Reshaping a helical minibinder against a phosphotransferase

The target is a phosphotransferase enzyme family protein from Eubacteriales, or possibly one domain of it: MKLIAKGNTAEIYEYGNNLVCKLFYSHYPAEYIEHEFRNTAMAWTLGIRTPRAHKLVMEGDRQGIVYDRISGEMLSQKMAGQSEPVCNMWMDRFVGFHKQLLQHRADEAISYKDFLKVFATDAETLAEINALDDGNAFIHGDYHLNNVMVDEHENVVLIDMMNVCRGPALYDVARTYFLLHDNSRIQSQYLAKLGYSIKDIRPYLDVIQIIRD

The starting design is a 68-residue minibinder: MTPEEKEKKLYKLIEQIIEVIEEMKKKYEELEEEGDGEGAKKIRDQIFALFQALAFLMYLLREVLKEQ

Backbone model:
């Protein structure tokens, strides 16, 4: 198989007929890969623009997922070195896409509180998590400029469904705000274009900051 | 904490999560064999949450490694 890209969790190989194989490194258990596969299938069924997950495969002792091949590049690459008006346009697309995603219901996904509680080492943190609102919105959990592709027709495409869960939409907004911390301009644009303030996401952001430590 | 101290702490946490996942997989199999579908589903959901925690720790580890 011909290597196309190398990531932190997996390598991407050509897989004939306009497909790719996302081949996870050997230390990842099968259940981890199956979780991503199930989440991707759910997103596809909801009508979210994502590469279709076709099947699970084995290559030696490594497991992979066969996806549609998306001809294009990451949104971060699309914006690199571009003028302010061009970057603003792509940020409109990034924000708009996230708003659309968050209107879907993910009733079958695990609760975002299940993830947060893994890190609850004391009663105070657990109480803080329990006090957060519930919700059933589709939460991507890792929505950032390197998890949105722009295809050859300039359509935005969501990738990397490992962290998908269900929860209040503002939780995913807080997650993305956190993930954008290295670029305060982009971080501020994101929140402003959504029409939210820091106060709106503060309860979620506070918990995310606690579990990072 | 220094980046090196953070790195060591993150590796230890990752190892601990992996060990917990392995123990819960055993419990999942036991509940499946006993026909306790509700119990098995609860354990499966907890395993999924642990995988998401592992992914978050790997993200934090990558951030620490950039500092070095």
């Amino acid at each position: 198989m011909k290597l196309i890209a190398k990531g932190n969790t997996a390598e991407i190989y050509e897989y004939g007929n306009n497909l790719v194989c996302k081949l996870f490194y050997s230390h990842y258990p099968a259940e981890y890969i199956e979780h991503e596969f199930r989440n991707t299938a759910m997103a596809w069924t909801l009508g979210i623009r994502t590469p279709r997950a076709h099947k699970l495969v084995m290559e030696g002792d490594r497991q992979g997922i066969v996806y549609d091949r998306i001809s294009g590049e990451m949104l971060s690459q699309k914006m690199a070195g571009q003028s302010e008006p061009v970057c603003n346009m792509w940020m409109d697309r990034f924000v708009g896409f996230h708003k659309q995603l968050l209107q879907h219901r993910a009733d079958e996904a695990i609760s975002y509180k299940d993830f947060l509680k893994v890190f609850a080492t004391d009663a105070e943190t657990l109480a803080e998590i329990n006090a957060l609102d519930d919700g059933n919105a589709f939460i991507h959990g890792d929505y950032h400029l390197n998890n949105v592709m722009v295809d050859e027709h300039e359509n935005v495409v969501l990738i990397d469904m490992m962290n998908v869960c269900r929860g209040p939409a503002l939780y995913d907004v807080a997650r993305t705000y956190f993930l954008l911390h290295d670029n305060s301009r982009i971080q501020s644009q994101y929140l402003a274009k959504l029409g939210y303030s820091i106060k709106d996401i503060r309860p979620y952001l506070d918990v995310i900051q606690i579990i990072r430590d | 904490m220094t980046p090196e101290e953070k790195e060591k702490k993150l590796y230890k946490l990752i190892e601990q999560i992996i060990e917990v996942i392995e123990e819960m997989k055993k419990k999942y199999e036991e509940l499946e064999e006993e026909g306790d579908g509700e119990g098995a589903k609860k354990i499966r959901d907890q395993i999924f949450a642990l995988f998401q925690a592992l992914a978050f720790l790997m993200y934090l580890l990558r951030e620490v490694l950039k500092e070095q």

The binder meets the target mainly through its second helix. That helix runs from a largely polar patch around the target's Glu31, Tyr32, His35 and Arg38, past Ile110 and Asp114, to a greasier surface formed by Phe115, Val118, Phe119, Phe178, Leu179 and Ile211. Midway, the binder's Gln52 hydrogen-bonds to the target's His35 and to the backbone of Met162, Asn163 and Val164.

Every structure and outcome here comes from a prediction model, with nothing measured at the bench. Each variant makes one mutation in the parent, the best design up to that point, and is compared with it.

Ala55Asp changes a second-helix residue that only grazes the target's Tyr32 and Asn163. The variant is predicted to leave the binder better able to bind, and it becomes the parent. The aspartate hydrogen-bonds to Tyr32, so the gain probably comes from giving a nearby polar group a partner that a methyl cannot supply.

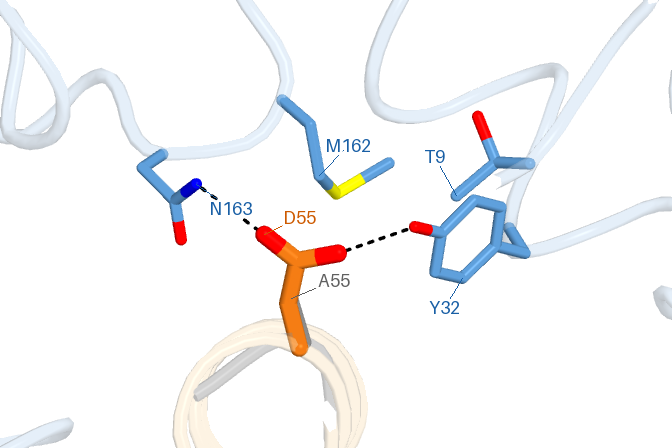
Ala55Asp beside the target's Thr9, Tyr32, Met162 and Asn163, with the old side chain gray, the new one orange and target residues blue. Throughout, dashed lines are the polar contacts of just the one model drawn; the discussion ignores those that don't recur across predictions.

Phe51Pro replaces a ring that rests against the target's Pro29, Glu31 and Tyr32. Its predicted binding falls far short of the parent's, and it is dropped. The model cannot place this binder with confidence, so there are no contacts to read. Proline lacks the backbone NH that a helix needs, and it likely distorts the main binding helix.

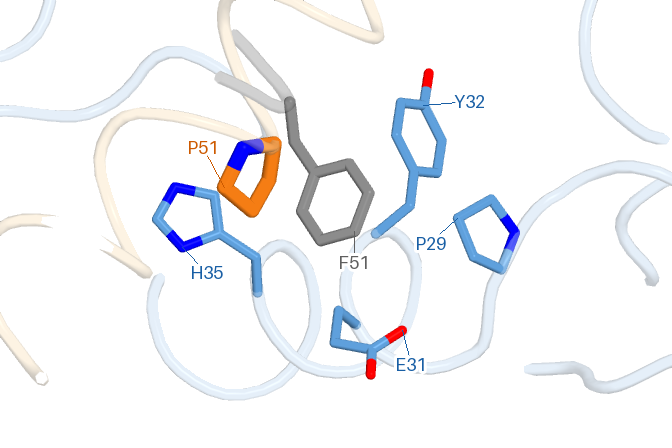
Phe51Pro with the target's Pro29, Glu31, Tyr32 and His35.

Lys25Arg alters a first-helix residue that forms a salt bridge with the target's Glu31. The computed effect on binding is about neutral, and lysine stays. Arginine makes the same bridge, which suggests that either positive side chain will do.

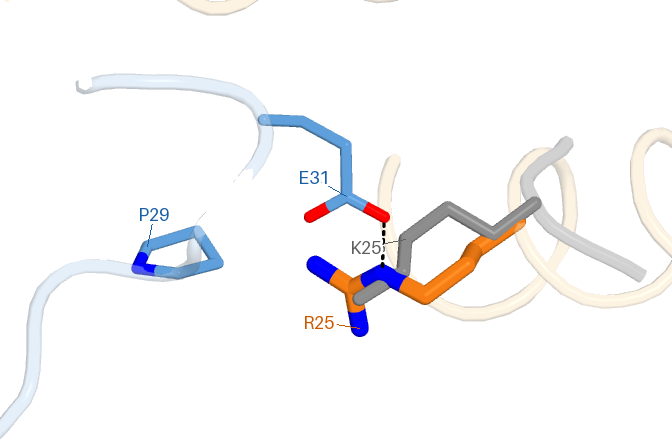
Lys25Arg near the target's Pro29 and Glu31.

Leu13Arg, also in the first helix, replaces a residue with no consistent contact with the target. Under this mutation, predicted binding is better, and the new parent carries both Arg13 and Asp55. The arginine lies against the target's Phe119. Its length probably lets it reach a ring that leucine cannot, and its flat, charged tip suits an aromatic surface.

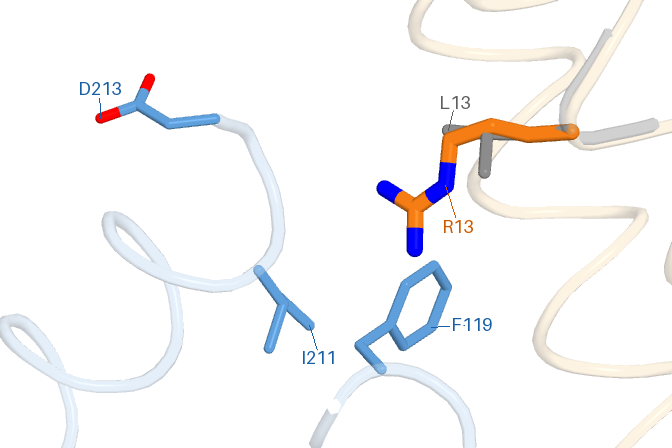
Leu13Arg with the target's Phe119, Ile211 and Asp213.

Phe51Ile revisits the ring beside the target's Pro29, Glu31 and Tyr32. The variant is expected to bind about as well as the parent, which keeps its phenylalanine. Isoleucine holds on to Glu31 and Tyr32, loses Pro29, and adds His35 and Met162. Meanwhile the binder's Leu54 picks up Pro29, Ile47 meets Glu31, and Gln52 meets Ile110. A hydrophobic side chain compatible with the helix seems sufficient here, aromatic or not.

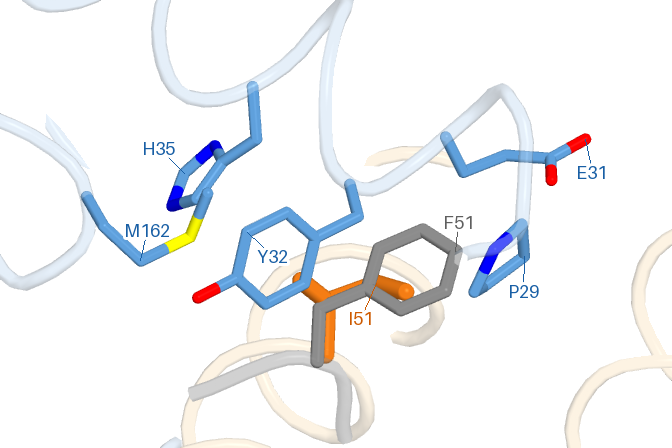
Phe51Ile among the target's Pro29, Glu31, Tyr32, His35 and Met162.

Ala53Gly removes a methyl group that sits against the target's Val118 and Phe119. Modelled binding roughly matches the parent's, so alanine remains. Glycine only brushes those residues and Phe115, implying that the methyl's own packing contributes little.

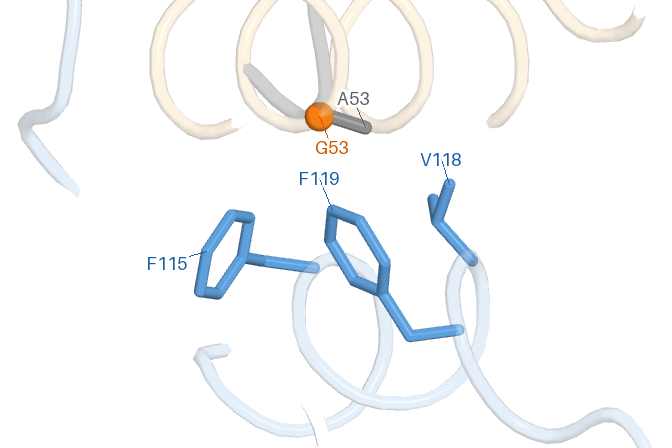
Ala53Gly facing the target's Phe115, Val118 and Phe119.

Phe56Met changes a residue nestled among the target's Phe115, Phe119, Phe178, Ile211 and Arg212. The prediction is unfavorable, and the parent stands. Methionine keeps Phe115, Phe119 and Ile211 but loses Phe178 and Arg212. The damage spreads along the binder: Tyr59 lets go of Phe178 and Leu179, and Leu60 of Arg212. A slim, flexible chain probably cannot fill the pocket and seat this end of the helix as the ring does.

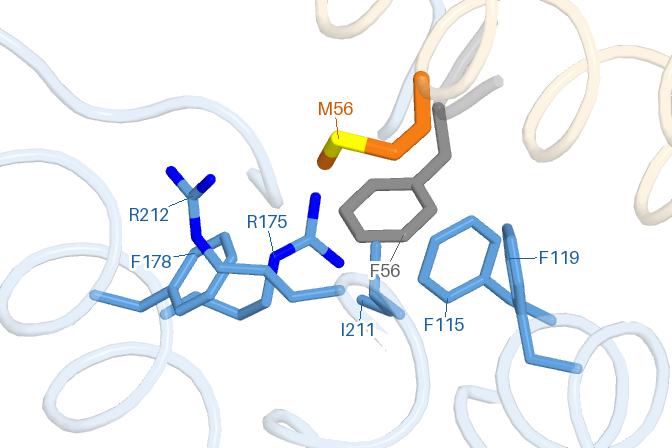
Phe56Met amid the target's Phe115, Phe119, Arg175, Phe178, Ile211 and Arg212.

Phe56Tyr adds a hydroxyl to the same ring in the same pocket. Under this mutation, predicted binding is much worse, and phenylalanine is kept. Tyrosine also retains Phe115, Phe119 and Ile211 while losing Phe178 and Arg212, and the binder's Tyr59 again parts from Phe178. Being aromatic is apparently not enough. The hydroxyl may be too long or too polar for the pocket, though the contacts alone do not explain why it costs more than methionine.

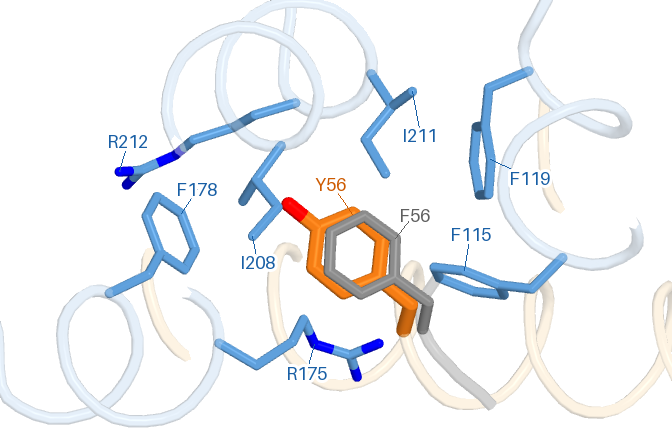
Phe56Tyr amid the target's Phe115, Phe119, Arg175, Phe178, Ile208, Ile211 and Arg212.

Arg13Val swaps the arginine lying on the target's Phe119 for a short, branched residue. The variant is thought to be less able to bind, so Arg13 stays. Valine, like the original leucine, makes no lasting contact with the target. That fits the idea that reach matters here, although these variants do not separate length from charge.

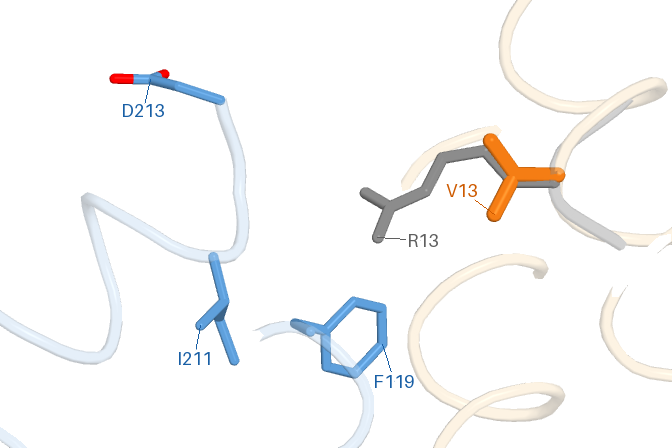
Arg13Val with the target's Phe119, Ile211 and Asp213.

Phe48Ser takes away a ring that leans on the target's His35, Arg38 and Ile110. Its predicted binding parallels the parent's, and it is not adopted. Serine still touches His35 and Ile110 and hydrogen-bonds to the histidine, while the binder's Gln52 loses its own bond to that residue. The binder's Arg44 now packs against Arg38. These exchanges may roughly cancel, leaving the large ring dispensable.

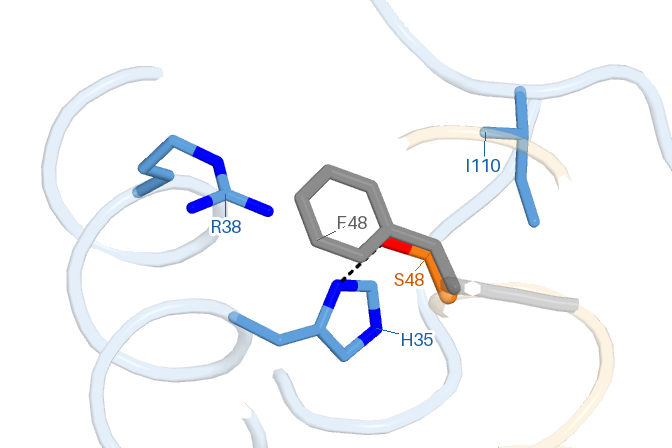
Phe48Ser beside the target's His35, Arg38 and Ile110.

Leu57Val shortens another side chain that touches the target's Phe119. The model finds essentially no effect on binding, and leucine is retained. Valine still reaches Phe119, the binder's Ala53 gains contact with Phe115, and its Lys66 forms a salt bridge with the target's Asp182. Preserving the hydrophobic contact seems adequate, and the additions bring no clear net benefit.

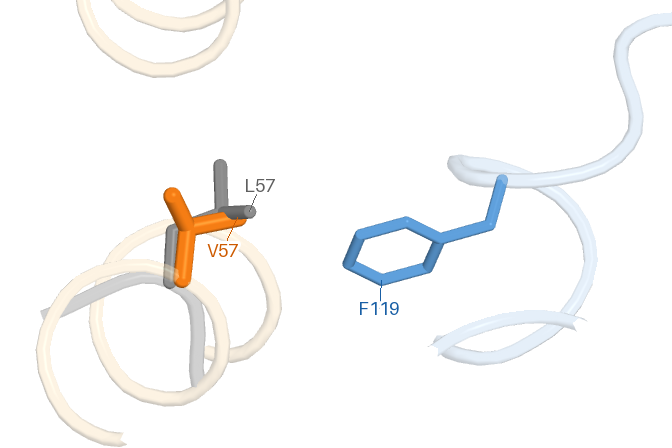
Leu57Val next to the target's Phe119.

Tyr59Phe removes the hydroxyl from a ring lying on the target's Phe178 and Leu179. With this change, predicted binding is largely unaffected, and the parent keeps tyrosine. Phenylalanine covers the same residues, so the ring probably does the work. A hydroxyl appears optional here, in contrast to the binder's position 56.

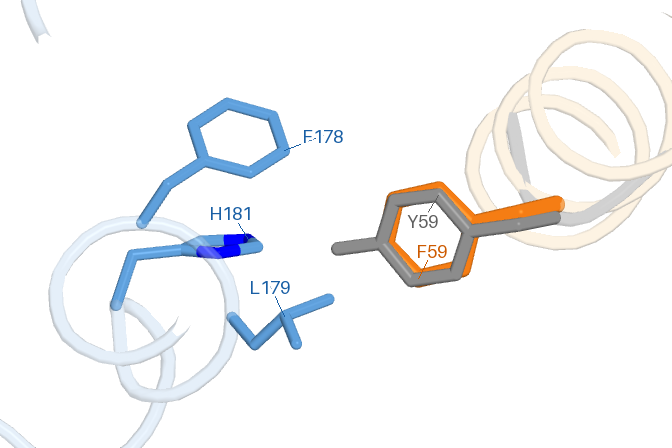
Tyr59Phe with the target's Phe178, Leu179 and His181.

Ala49Gln lengthens a small residue that sits against the target's Asp114. The variant is predicted to be far less able to bind, and it is set aside. Glutamine touches both Asp114 and Ile110, and Ile110 gains the binder's Gln52 as a neighbor while losing Phe48. That loss is unlikely to be the whole explanation, given how well position 48 tolerates change. More plausibly, the longer side chain crowds a place where the helix lies close to the target.

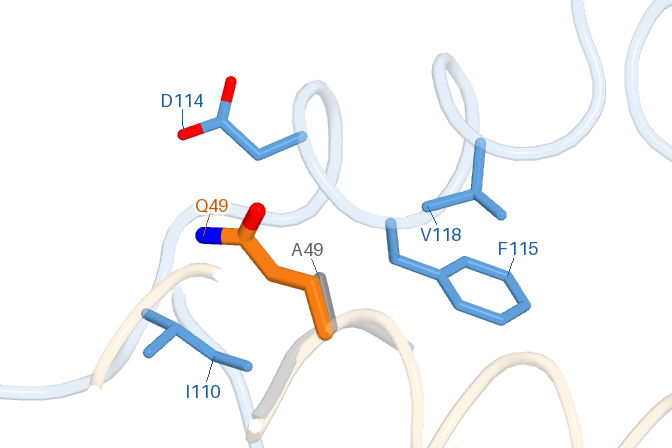
Ala49Gln facing the target's Ile110, Asp114, Phe115 and Val118.

Lys9Asn replaces a first-helix lysine that hydrogen-bonds to the backbone of the target's last residue, Asp213. Computed binding is on a par with the parent's, and lysine stays. Asparagine has no persistent contact with the target, so the bond seems worth little, perhaps because it joins a flexible side chain to an exposed chain end.

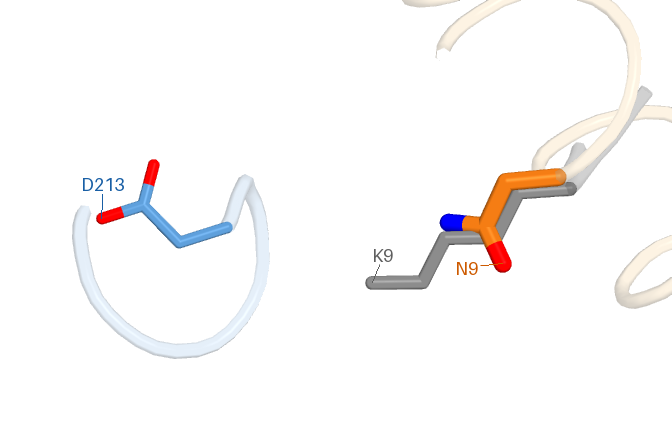
Lys9Asn near the target's Asp213.

Phe48Leu puts an aliphatic side chain in place of the ring on the target's His35, Arg38 and Ile110. The predicted effect is roughly neutral, leaving the parent unchanged. Leucine keeps His35 and Ile110 but not Arg38, and the binder's Arg44 no longer sits close to the like charge of Arg38. As with serine, the position seems to need neither a ring nor direct contact with that arginine.

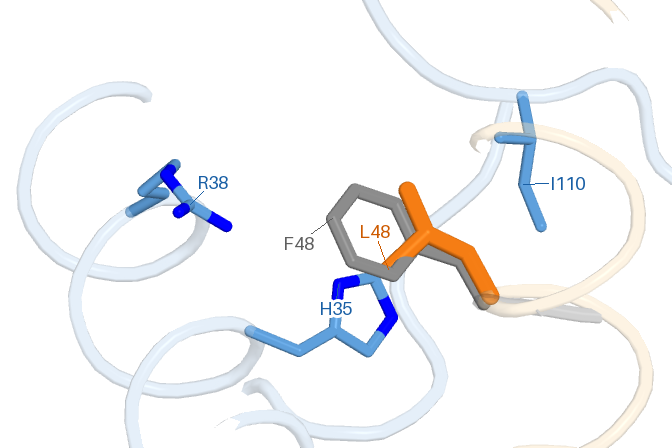
Phe48Leu beside the target's His35, Arg38 and Ile110.

Ala53Glu introduces a longer, charged residue where alanine meets the target's Val118 and Phe119. Under this mutation, predicted binding is far worse, and alanine is kept. No reliable binding arrangement emerges, so the cause can only be inferred. Since glycine is tolerated, the trouble is probably added bulk, a charge pressed against hydrophobic residues, or both.

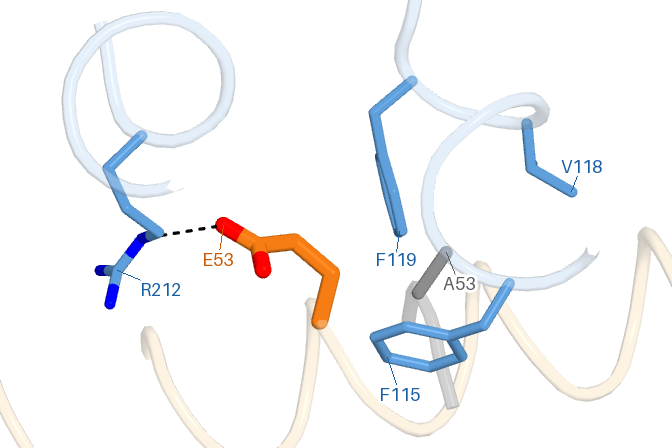
Ala53Glu with the target's Phe115, Val118, Phe119 and Arg212.

The best design overall carries Ala55Asp and Leu13Arg: MTPEEKEKKLYKRIEQIIEVIEEMKKKYEELEEEGDGEGAKKIRDQIFALFQALDFLMYLLREVLKEQ

Its interface is modelled with confidence, and it is predicted to bind far better than the starting design. In this complex, the binder's Asp55 hydrogen-bonds to both Tyr32 and Asn163, despite lying near the like charge of the target's Asp142.

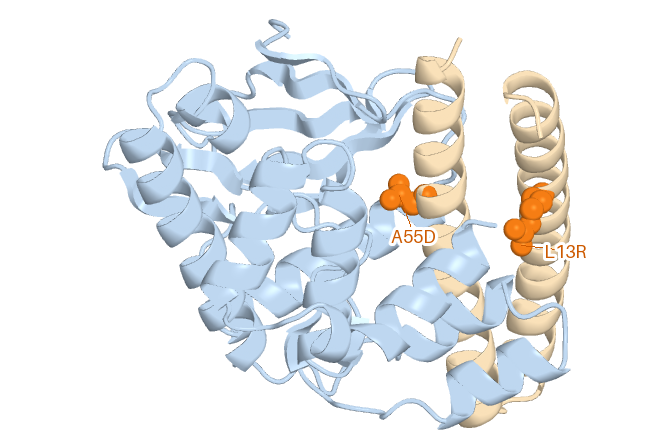
The whole final complex, with the target pale blue, the binder pale orange and the side chains that differ from the start as orange spheres.

For this target, the predictions favor an unbroken helix with phenylalanine at binder position 56, filling the pocket between the target's Phe115, Phe119, Phe178, Ile211 and Arg212. They favor small residues at binder positions 49 and 53, a hydrogen-bond acceptor such as aspartate at 55 facing Tyr32, and a long arginine at 13 reaching Phe119. The binder's Gln52 looks central through its bonds to the target's backbone, but no variant tests it.

Elsewhere on the binder there is latitude. Hydrophobic alternatives suit positions 51 and 57, either ring suits 59, and either positive residue suits 25, while 9 and 48 accept quite different side chains. What the predictions argue against is proline within the binding helix, methionine or tyrosine at 56, a short hydrophobic residue at 13, and long polar or charged side chains at 49 and 53, where the target seems to leave little room.